The target here is a DUF4920 domain-containing protein from Bacteroidota, and the binder is a nanobody of 116 residues. Both are numbered sequentially along the chains shown, so the nanobody numbers don't follow an antibody scheme.

Target sequence: MKKSLFLCFAVAVFASCGDAKKENADPTKPEAPKVDTTLSYFGDTISTDGAVPVAEVMGKMRGLDSLAMKVTGTINGVCQKKGCWMEMDLGNEQSMRVTFKDYAFFVPKDASGKTVYIDGFAYLDTTSVAELRHYAEDAGESKAEIEKITEPEIELSFEARGVIIKK

Starting nanobody: EVQLVESGGGLVQAGGSLGLSCSASGLIASIYASGWYRQAPGKQREFVARIYDDGSINYADTVKGRFTISRDNAKNTVYLQMNSLKPEDTAVYYCSSKISRSRSYWGQGTLVTVSS

Modelled complex:
């Protein structure tokens, strides 16, 4: 019984297809529903139901160190070695780093720009004022610039047990 | 003070190539990520390319295969090689250096105009 191990990768052969050439038409019809819209699943099975937009996560985290939730947004970047992390767009050139539970699964390296749904835990990484000033000193910033660092830096992170990526 | 200065912008015909560079002065911290963004008139600034501290690189779909980002850490310089340029690539190009996921420094921008 050795059949199931290789069936998962037969899909790569299917990439041969630009489907029938169609002269399109219309690159301007992006939201027309296609019968073949595909969701790709990674890690544990999850659904898209009840996902919170990633821009709202920080607001829901107020007062908490971590929060279990399902989140949706756009992928800004993916680890190009193994797909072992990705970043989701928070807007204003900020991002949420997403890692995968136990490093047990990865996402495709070409997923940047796609819509994603993740289920797991949001948490905050805090860098203290003292640490930030130390980094600024190592960077060669002036004493005047270092003295302007008066607040800790708080960065949003997420550990996903399951991921859905949509084209 | 920390300053990022882009250079290499200019006028180029469609199909041509242009190399941008971004030199950082006053910044010697470990850089989490370096990137290029662009803004065409009347549009929002959009992501073009990013290189992370672990060497991972990501491109916007609209530039994959045509643009190449690289970095020389010893010179604190980030490069963007742009090939097969199209009129749609016309924009002001900004470089960024991120010292964390939420802290960035930005350049003033360099204009790239691609004529048909």
């Amino acid at each position: 019984m050795k059949k199931s191990l290789f069936l998962c990768f037969a899909v790569a052969v299917f990439a041969s297809c630009g489907d029938a050439k169609k002269e399109n038409a219309d690159p301007t019809k992006p939201e027309a529903p296609k019968v073949d819209t595909t969701l790709s699943y990674f890690g544990d099975t999850i659904s898209t139901d009840g996902a919170v937009p990633v821009a709202e996560v920080m607001g829901k985290m107020r007062g908490l160190d971590s929060l279990a939730m399902k989140v949706t947004g756009t992928i800004n970047g993916v680890c190009q070695k193994k797909g072992c992390w990705m970043e989701m767009d928070l807007g204003n050139e900020q991002s949420m780093r997403v890692t995968f539970k136990d490093y047990a699964f990865f996402v495709p390296k070409d997923a940047s720009g796609k819509t994603v749904y993740i289920d797991g835990f949001a948490y905050l990484d805090t860098t203290s004022v003292a640490e930030l000033r130390h980094y600024a000193e190592d960077a060669g910033e002036s004493k005047a610039e270092i003295e302007k660092i008066t607040e800790p830096e708080i960065e949003l992170s997420f550990e996903a047990r399951g991921v859905i990526i949509k084209k | 003070e920390v300053q990022l200065v882009e250079s290499g912008g200019g006028l180029v015909q469609a199909g041509g190539s242009l190399g941008l560079s971004c030199s950082a002065s006053g910044l010697i911290a470990s850089i989490y990520a370096s990137g290029w963004y662009r803004q065409a008139p009347g549009k929002q600034r959009e992501f073009v390319a990013r290189i992370y501290d672990d060497g991972s690189i990501n491109y916007a779909d609209t530039v994959k295969g045509r643009f190449t980002i690289s970095r020389d850490n010893a010179k604190n310089t980030v490069y963007l090689q742009m090939n097969s340029l199209k009129p749609e690539d016309t924009a002001v190009y900004y470089c960024s250096s991120k010292i964390s996921r939420s802290r960035s420094y930005w350049g003033q921008g360099t204009l790239v105009t691609v004529s048909s």

The starting design sat mostly on target strands, with all three CDRs taking part. In CDR1, Ile28 and Ala29 lay against target Ala139, while Tyr32 hydrogen-bonded to target Glu87 and Arg97. In CDR2, Arg50, Tyr52, Ser56 and Asn58 covered a stretch from target Asn76 to Glu87. CDR3 met an acidic area, where binder Arg101 formed salt bridges with target Asp125 and Glu155.

Each round tried a change on the template, meaning the best design so far. All the structures and effects below are computed expectations from a prediction model, not measurements, and real binding may differ.

## Round 1: I28T

I28T, in CDR1, ranked about level with the template, so the starting design stayed in place. Ile28 had rested against target Asp138, Ala139 and Gly140, with a backbone-to-backbone hydrogen bond to Ala139. Thr28 had no lasting contact with the target, and binder Ser100 also lost its hydrogen bond to target Glu153. The contacts at this edge probably contributed little, since losing them cost so little.

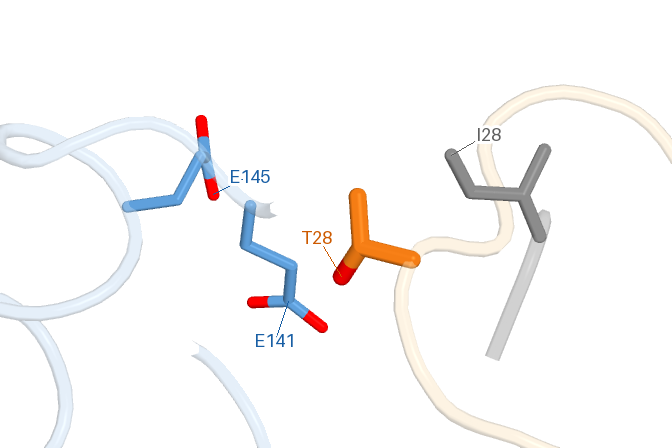
Close-up of I28T near target Glu141 and Glu145, with the old binder laid onto the new pose; the old side chain is gray, the new one orange and the target's residues blue. The close-ups each come from a single predicted structure, whose polar contacts are dashed; a bond that most other predictions lack is treated as absent in the text.

## Round 2: R101L

R101L, in CDR3, also ranked about the same, and the template was unchanged. Arg101 had salt bridges to target Asp125 and Glu155, plus side-chain hydrogen bonds to Ser157 and the backbone of Leu156. Leu101 gave those up. It kept its own backbone's hydrogen bond to Glu155, gained a backbone-to-backbone one with target Ser95, and lay against both residues. The new contacts may have offset the lost charge pairing.

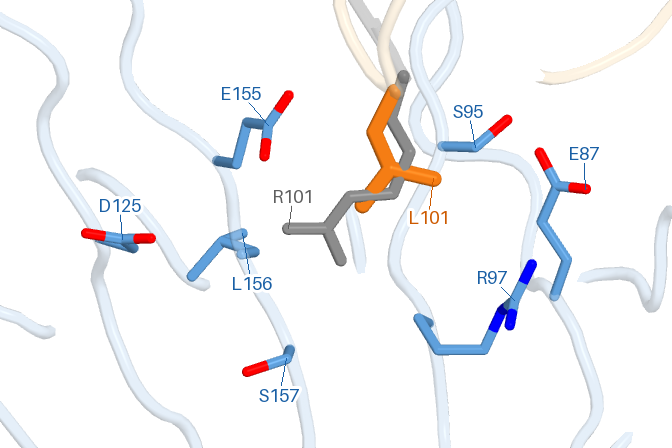
Close-up of R101L with target Glu87, Ser95, Arg97, Asp125, Glu155, Leu156 and Ser157.

## Round 3: D54G

D54G, in CDR2, ranked far lower, and the template was kept. Asp54 had made only slight contact with target Lys81 and Trp85, while the model could not place the Gly54 variant with confidence. So few contacts don't explain so large a drop. One possibility is that glycine, the most flexible residue, loosened the loop.

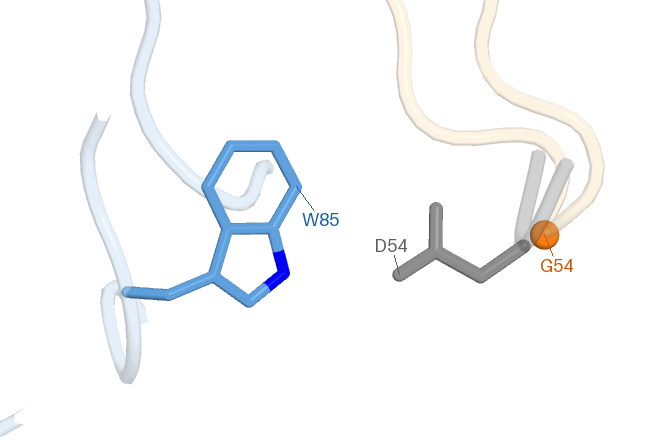
Close-up of D54G near target Trp85, with the variant laid onto the earlier design's pose.

## Round 4: S56P

S56P, also in CDR2, was predicted to weaken binding greatly and was not carried forward. Ser56 had lain against target Gln80 and Trp85, its side chain hydrogen-bonded to the backbone of Gln80. With Pro56, no reliable placement emerged. Proline's side chain cannot form that hydrogen bond, which probably contributed to the loss.

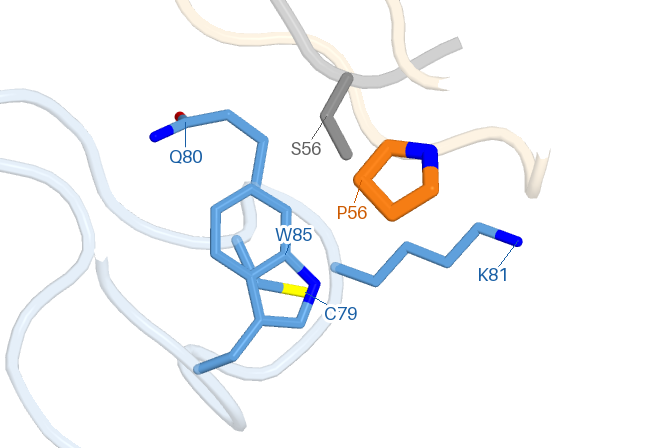
Close-up of S56P with target Cys79, Gln80, Lys81 and Trp85.

## Round 5: S102V

S102V, in CDR3, ranked higher than the starting design and became the new template. Ser102 had a single hydrogen bond to target Glu153. Val102 exchanged it for packing against target Gln94, Glu153 and Glu155. The likely reason is size: valine has more nonpolar surface than serine to lay across the carbon portions of these long side chains.

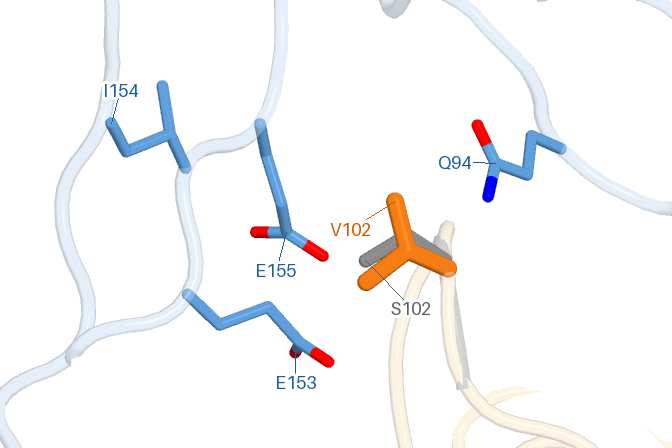
Close-up of S102V with target Gln94, Glu153, Ile154 and Glu155.

## Round 6: I99P

I99P, tried on top of Val102, ranked higher again, so the template now carried both Pro99 and Val102. Neither Ile99 nor Pro99 had a steady contact with the target, and nearby binder Arg103 even lost a salt bridge with target Glu141. The contacts therefore don't account for the gain. Proline is rigid, so it may have helped hold CDR3 in a suitable shape.

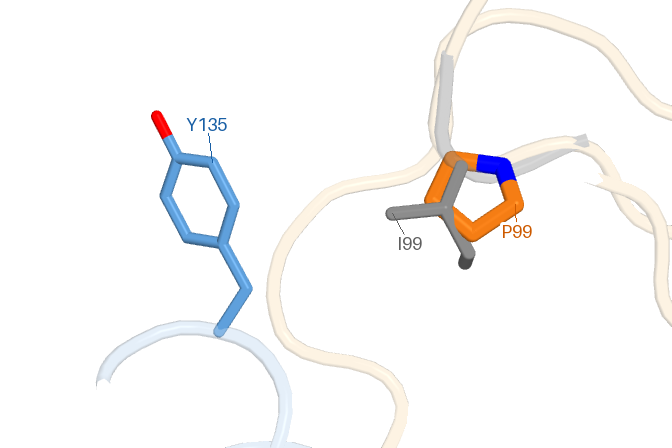
Close-up of I99P near target Tyr135.

## Round 7: Y32R

Y32R, in CDR1, was predicted to weaken binding greatly, and Tyr32 stayed. In the template, Tyr32 hydrogen-bonded to target Glu87 and Arg97 and packed against both. The Arg32 variant had no pose the model could trust. An arginine might suit Glu87, but it would also bring positive charge towards Arg97, a plausible source of trouble.

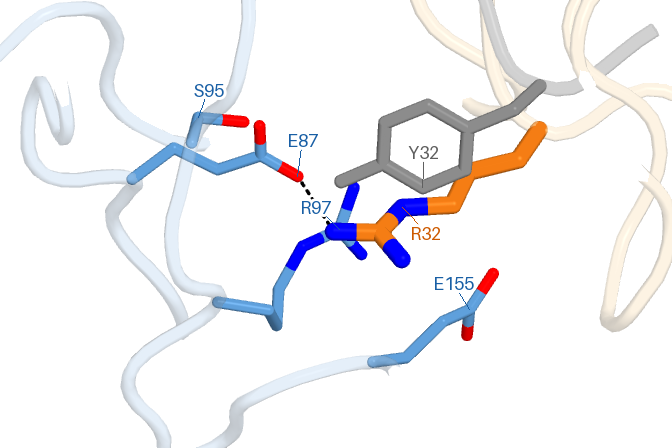
Close-up of Y32R with target Glu87, Ser95, Arg97 and Glu155.

## Round 8: R101K

With R101K, the design ranked lower than the template, which kept Arg101. Lys101 retained the backbone hydrogen bonds to target Ser95 and Glu155 and still lay against Arg97 and Glu155. It lost the salt bridge with Asp125 and the side-chain hydrogen bonds to Ser157 and the backbone of Leu156. Lysine has the same charge but fewer groups for hydrogen bonding, so it probably could not serve all these partners at once.

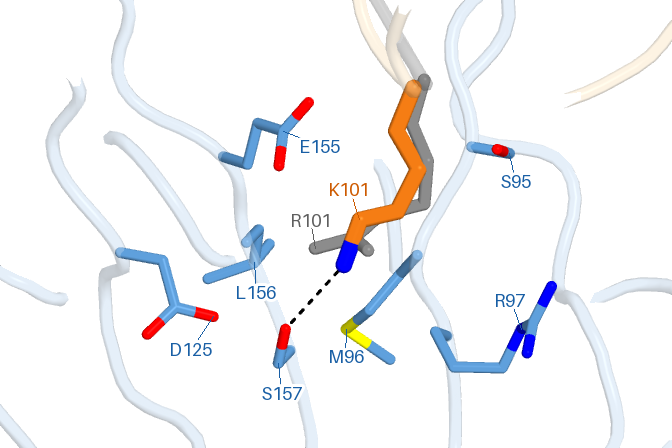
Close-up of R101K with target Ser95, Met96, Arg97, Asp125, Glu155, Leu156 and Ser157.

## Round 9: Y32N

Y32N ranked far below the template, so Tyr32 remained. Asn32 kept only faint contact with target Glu87 and Arg97, where Tyr32 had both packed and hydrogen-bonded. Asparagine is polar but much smaller than tyrosine, and probably too short to fill the same space.

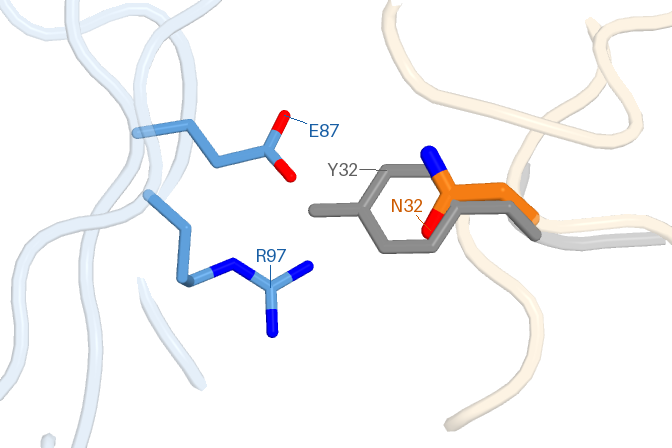
Close-up of Y32N with target Glu87 and Arg97.

## Round 10: N58L

N58L, in CDR2, was predicted to weaken binding greatly, and the template kept Asn58. Asn58 had packed on target Gly77, its side chain hydrogen-bonded to the backbone of Val78. Leu58 packed on Asn76 and Gly77 without that bond. Elsewhere, binder Tyr32 lost its contacts with target Arg97, and binder Glu1 came close to target Glu145, which has the same charge. Leucine's inability to hydrogen-bond through its side chain is a likely part of the cause.

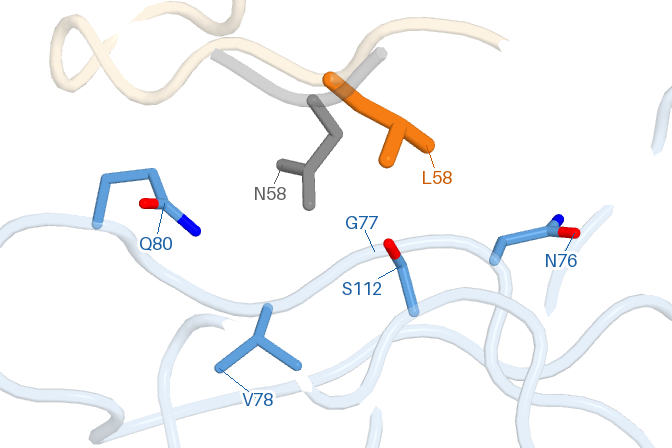
Close-up of N58L with target Asn76, Gly77, Val78, Gln80 and Ser112.

## Round 11: Y32L

Y32L gave weaker predicted binding, a plain loss though not as steep as with Arg32 or Asn32, and was dropped. Leu32 only grazed target Glu87 and Arg97, and binder Asp54 lost its packing on target Trp85. Leucine is nonpolar and lacks the aromatic ring, so it could replace neither the hydrogen bonds nor the broad packing of Tyr32.

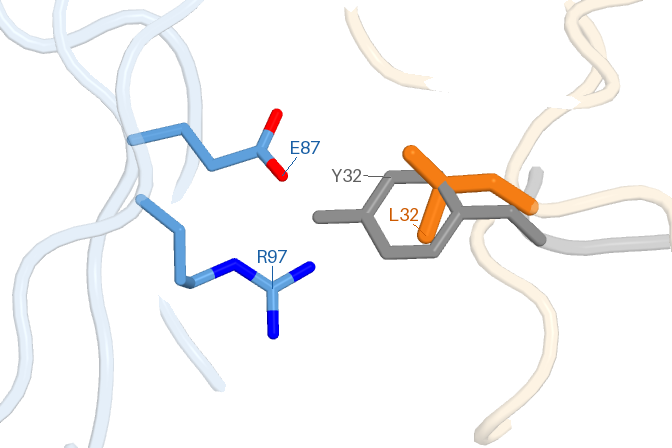
Close-up of Y32L with target Glu87 and Arg97.

## Round 12: S56F

S56F ranked far lower, and Ser56 stayed in the template. There, Ser56 touched target Cys79, Gln80 and Trp85 and kept its side-chain hydrogen bond to the backbone of Gln80. The Phe56 variant could not be placed confidently. Phenylalanine is much larger and cannot make that hydrogen bond, and either difference could have mattered.

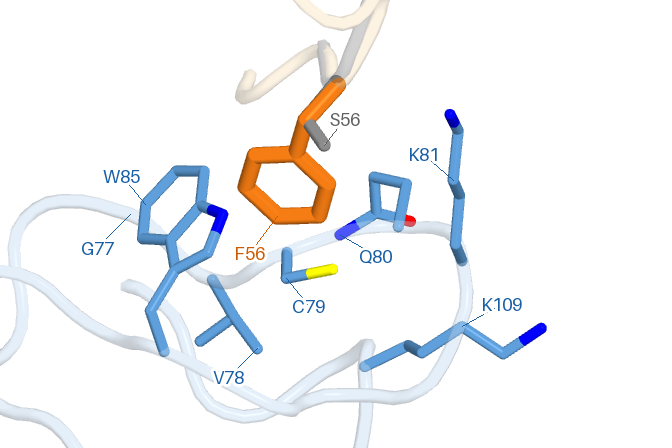
Close-up of S56F with target Gly77, Val78, Cys79, Gln80, Lys81, Trp85 and Lys109, with the variant laid onto the earlier design's pose.

## Round 13: Y52F

Y52F, in CDR2, ranked far below the template, which kept Tyr52. This change removes just one hydroxyl group. Phe52 still packed on target Trp85 and Glu87, and added Gly77, but the hydrogen bond to Glu87 was gone. Since the ring and its packing remained, the missing hydroxyl is the most likely reason.

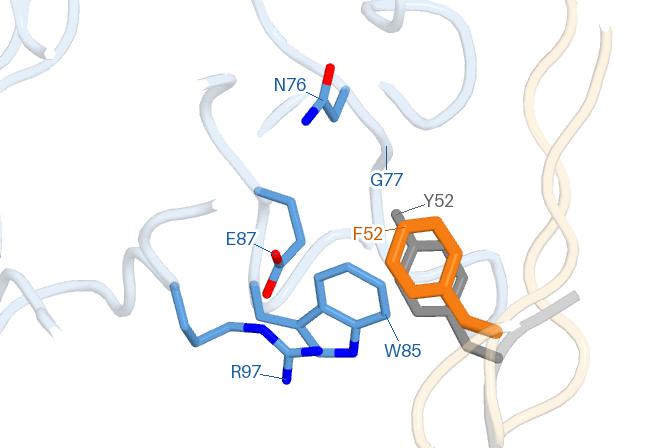
Close-up of Y52F with target Asn76, Gly77, Trp85, Glu87 and Arg97.

## Round 14: R103Y

R103Y, in CDR3, was predicted to weaken binding greatly, and Arg103 was kept. In the template, Arg103 packed on target Glu153 and formed a salt bridge with it. Tyr103 packed on target Tyr135 instead. Binder Arg50, Asp54 and Ser100 each lost a contact, while binder Glu1 and Val2 gained some near target Asp138 and Gly140. Losing a positive charge beside Glu153 probably hurt, though the wider rearrangement makes its share hard to judge.

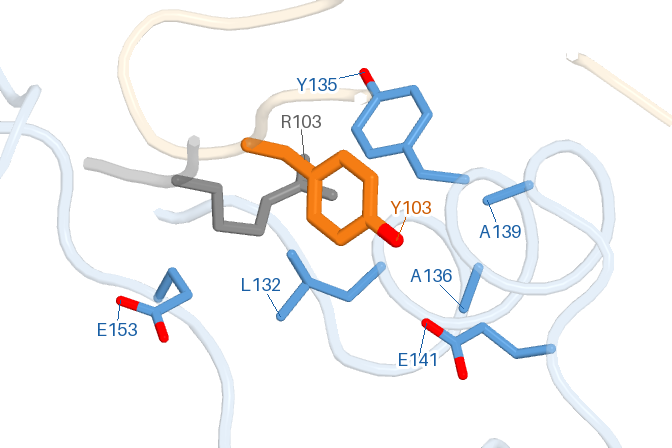
Close-up of R103Y with target Leu132, Tyr135, Ala136, Ala139, Glu141 and Glu153.

## Round 15: R50H

R50H, in CDR2, ranked far lower, so Arg50 stayed. The contacts offer no clear reason: His50 kept the side-chain hydrogen bond to the backbone of target Asn76 and packed on that residue as well. Binder Asn58 and Lys64 gained contacts, and the only favorable one lost was Asp54's packing on target Trp85. Histidine is shorter than arginine and often uncharged, which may matter in ways a contact list misses.

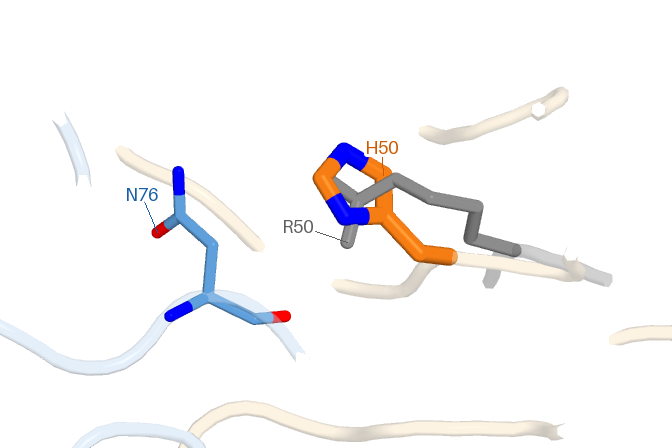
Close-up of R50H with target Asn76.

## Round 16: R101Y

R101Y ranked far below the template, and Arg101 was retained. Tyr101 kept the backbone hydrogen bonds to target Ser95 and Glu155 and packed on Arg97 and Glu155. Like Lys101, it lost the Asp125 salt bridge and the side-chain hydrogen bonds to Ser157 and the backbone of Leu156. Binder Tyr32 also lost its packing on Arg97. Tyrosine has no positive charge to offer Asp125, a probable part of the penalty.

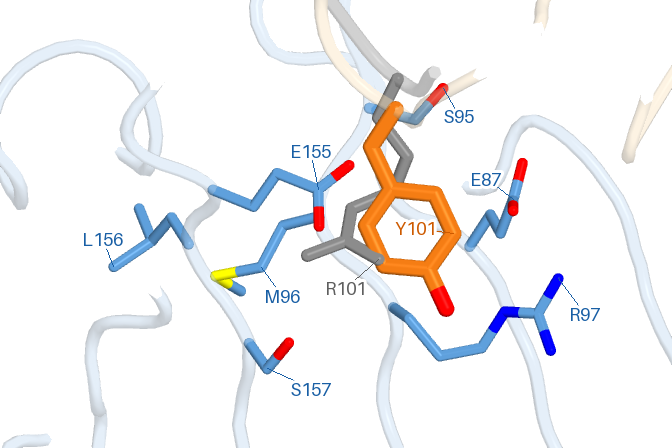
Close-up of R101Y with target Glu87, Ser95, Met96, Arg97, Glu155, Leu156 and Ser157.

## Where the design ended up

The best design was the one from round 6, the starting nanobody with S102V/I99P. It ranked far higher than the start, although the model had only moderate confidence in its interface.

Final nanobody: EVQLVESGGGLVQAGGSLGLSCSASGLIASIYASGWYRQAPGKQREFVARIYDDGSINYADTVKGRFTISRDNAKNTVYLQMNSLKPEDTAVYYCSSKPSRVRSYWGQGTLVTVSS

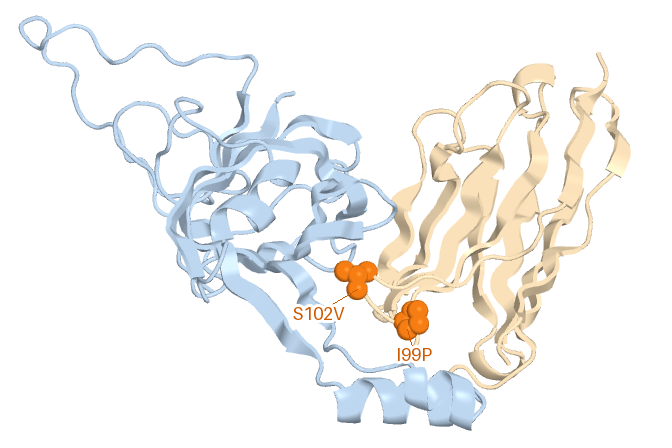
The whole final complex, with the target in pale blue, the binder in pale orange, and the side chains that differ from the start as orange spheres.

## What this target wants from a binder

The predictions favor a tyrosine at both 32 and 52. Position 32 calls for an aromatic ring with a hydroxyl between target Glu87 and Arg97, and Arg, Asn and Leu all fell short there. At 52, the ring alone was not enough: the hydroxyl facing Glu87 appears to matter.

Along target residues 76 to 85, the binder does best with side chains that can hydrogen-bond to the target's backbone. Ser56 should stay small and polar, avoiding proline and bulky phenylalanine. Asn58 is preferred over leucine. Arg50 and Asp54 are also best left alone, though the contacts don't make clear why.

In CDR3, the acidic patch favors arginine at 103, beside Glu153, and at 101, near Asp125 and Glu155. The case for Arg101 carries some doubt: leucine cost little in the starting design, while lysine and tyrosine were tested only after Pro99 and Val102 were in place, and both ranked lower. Between these arginines, position 102 favors a modest nonpolar side chain such as valine. Position 99 favors proline, probably for the loop's shape and not for any contact. Position 28 seems tolerant, at least of threonine.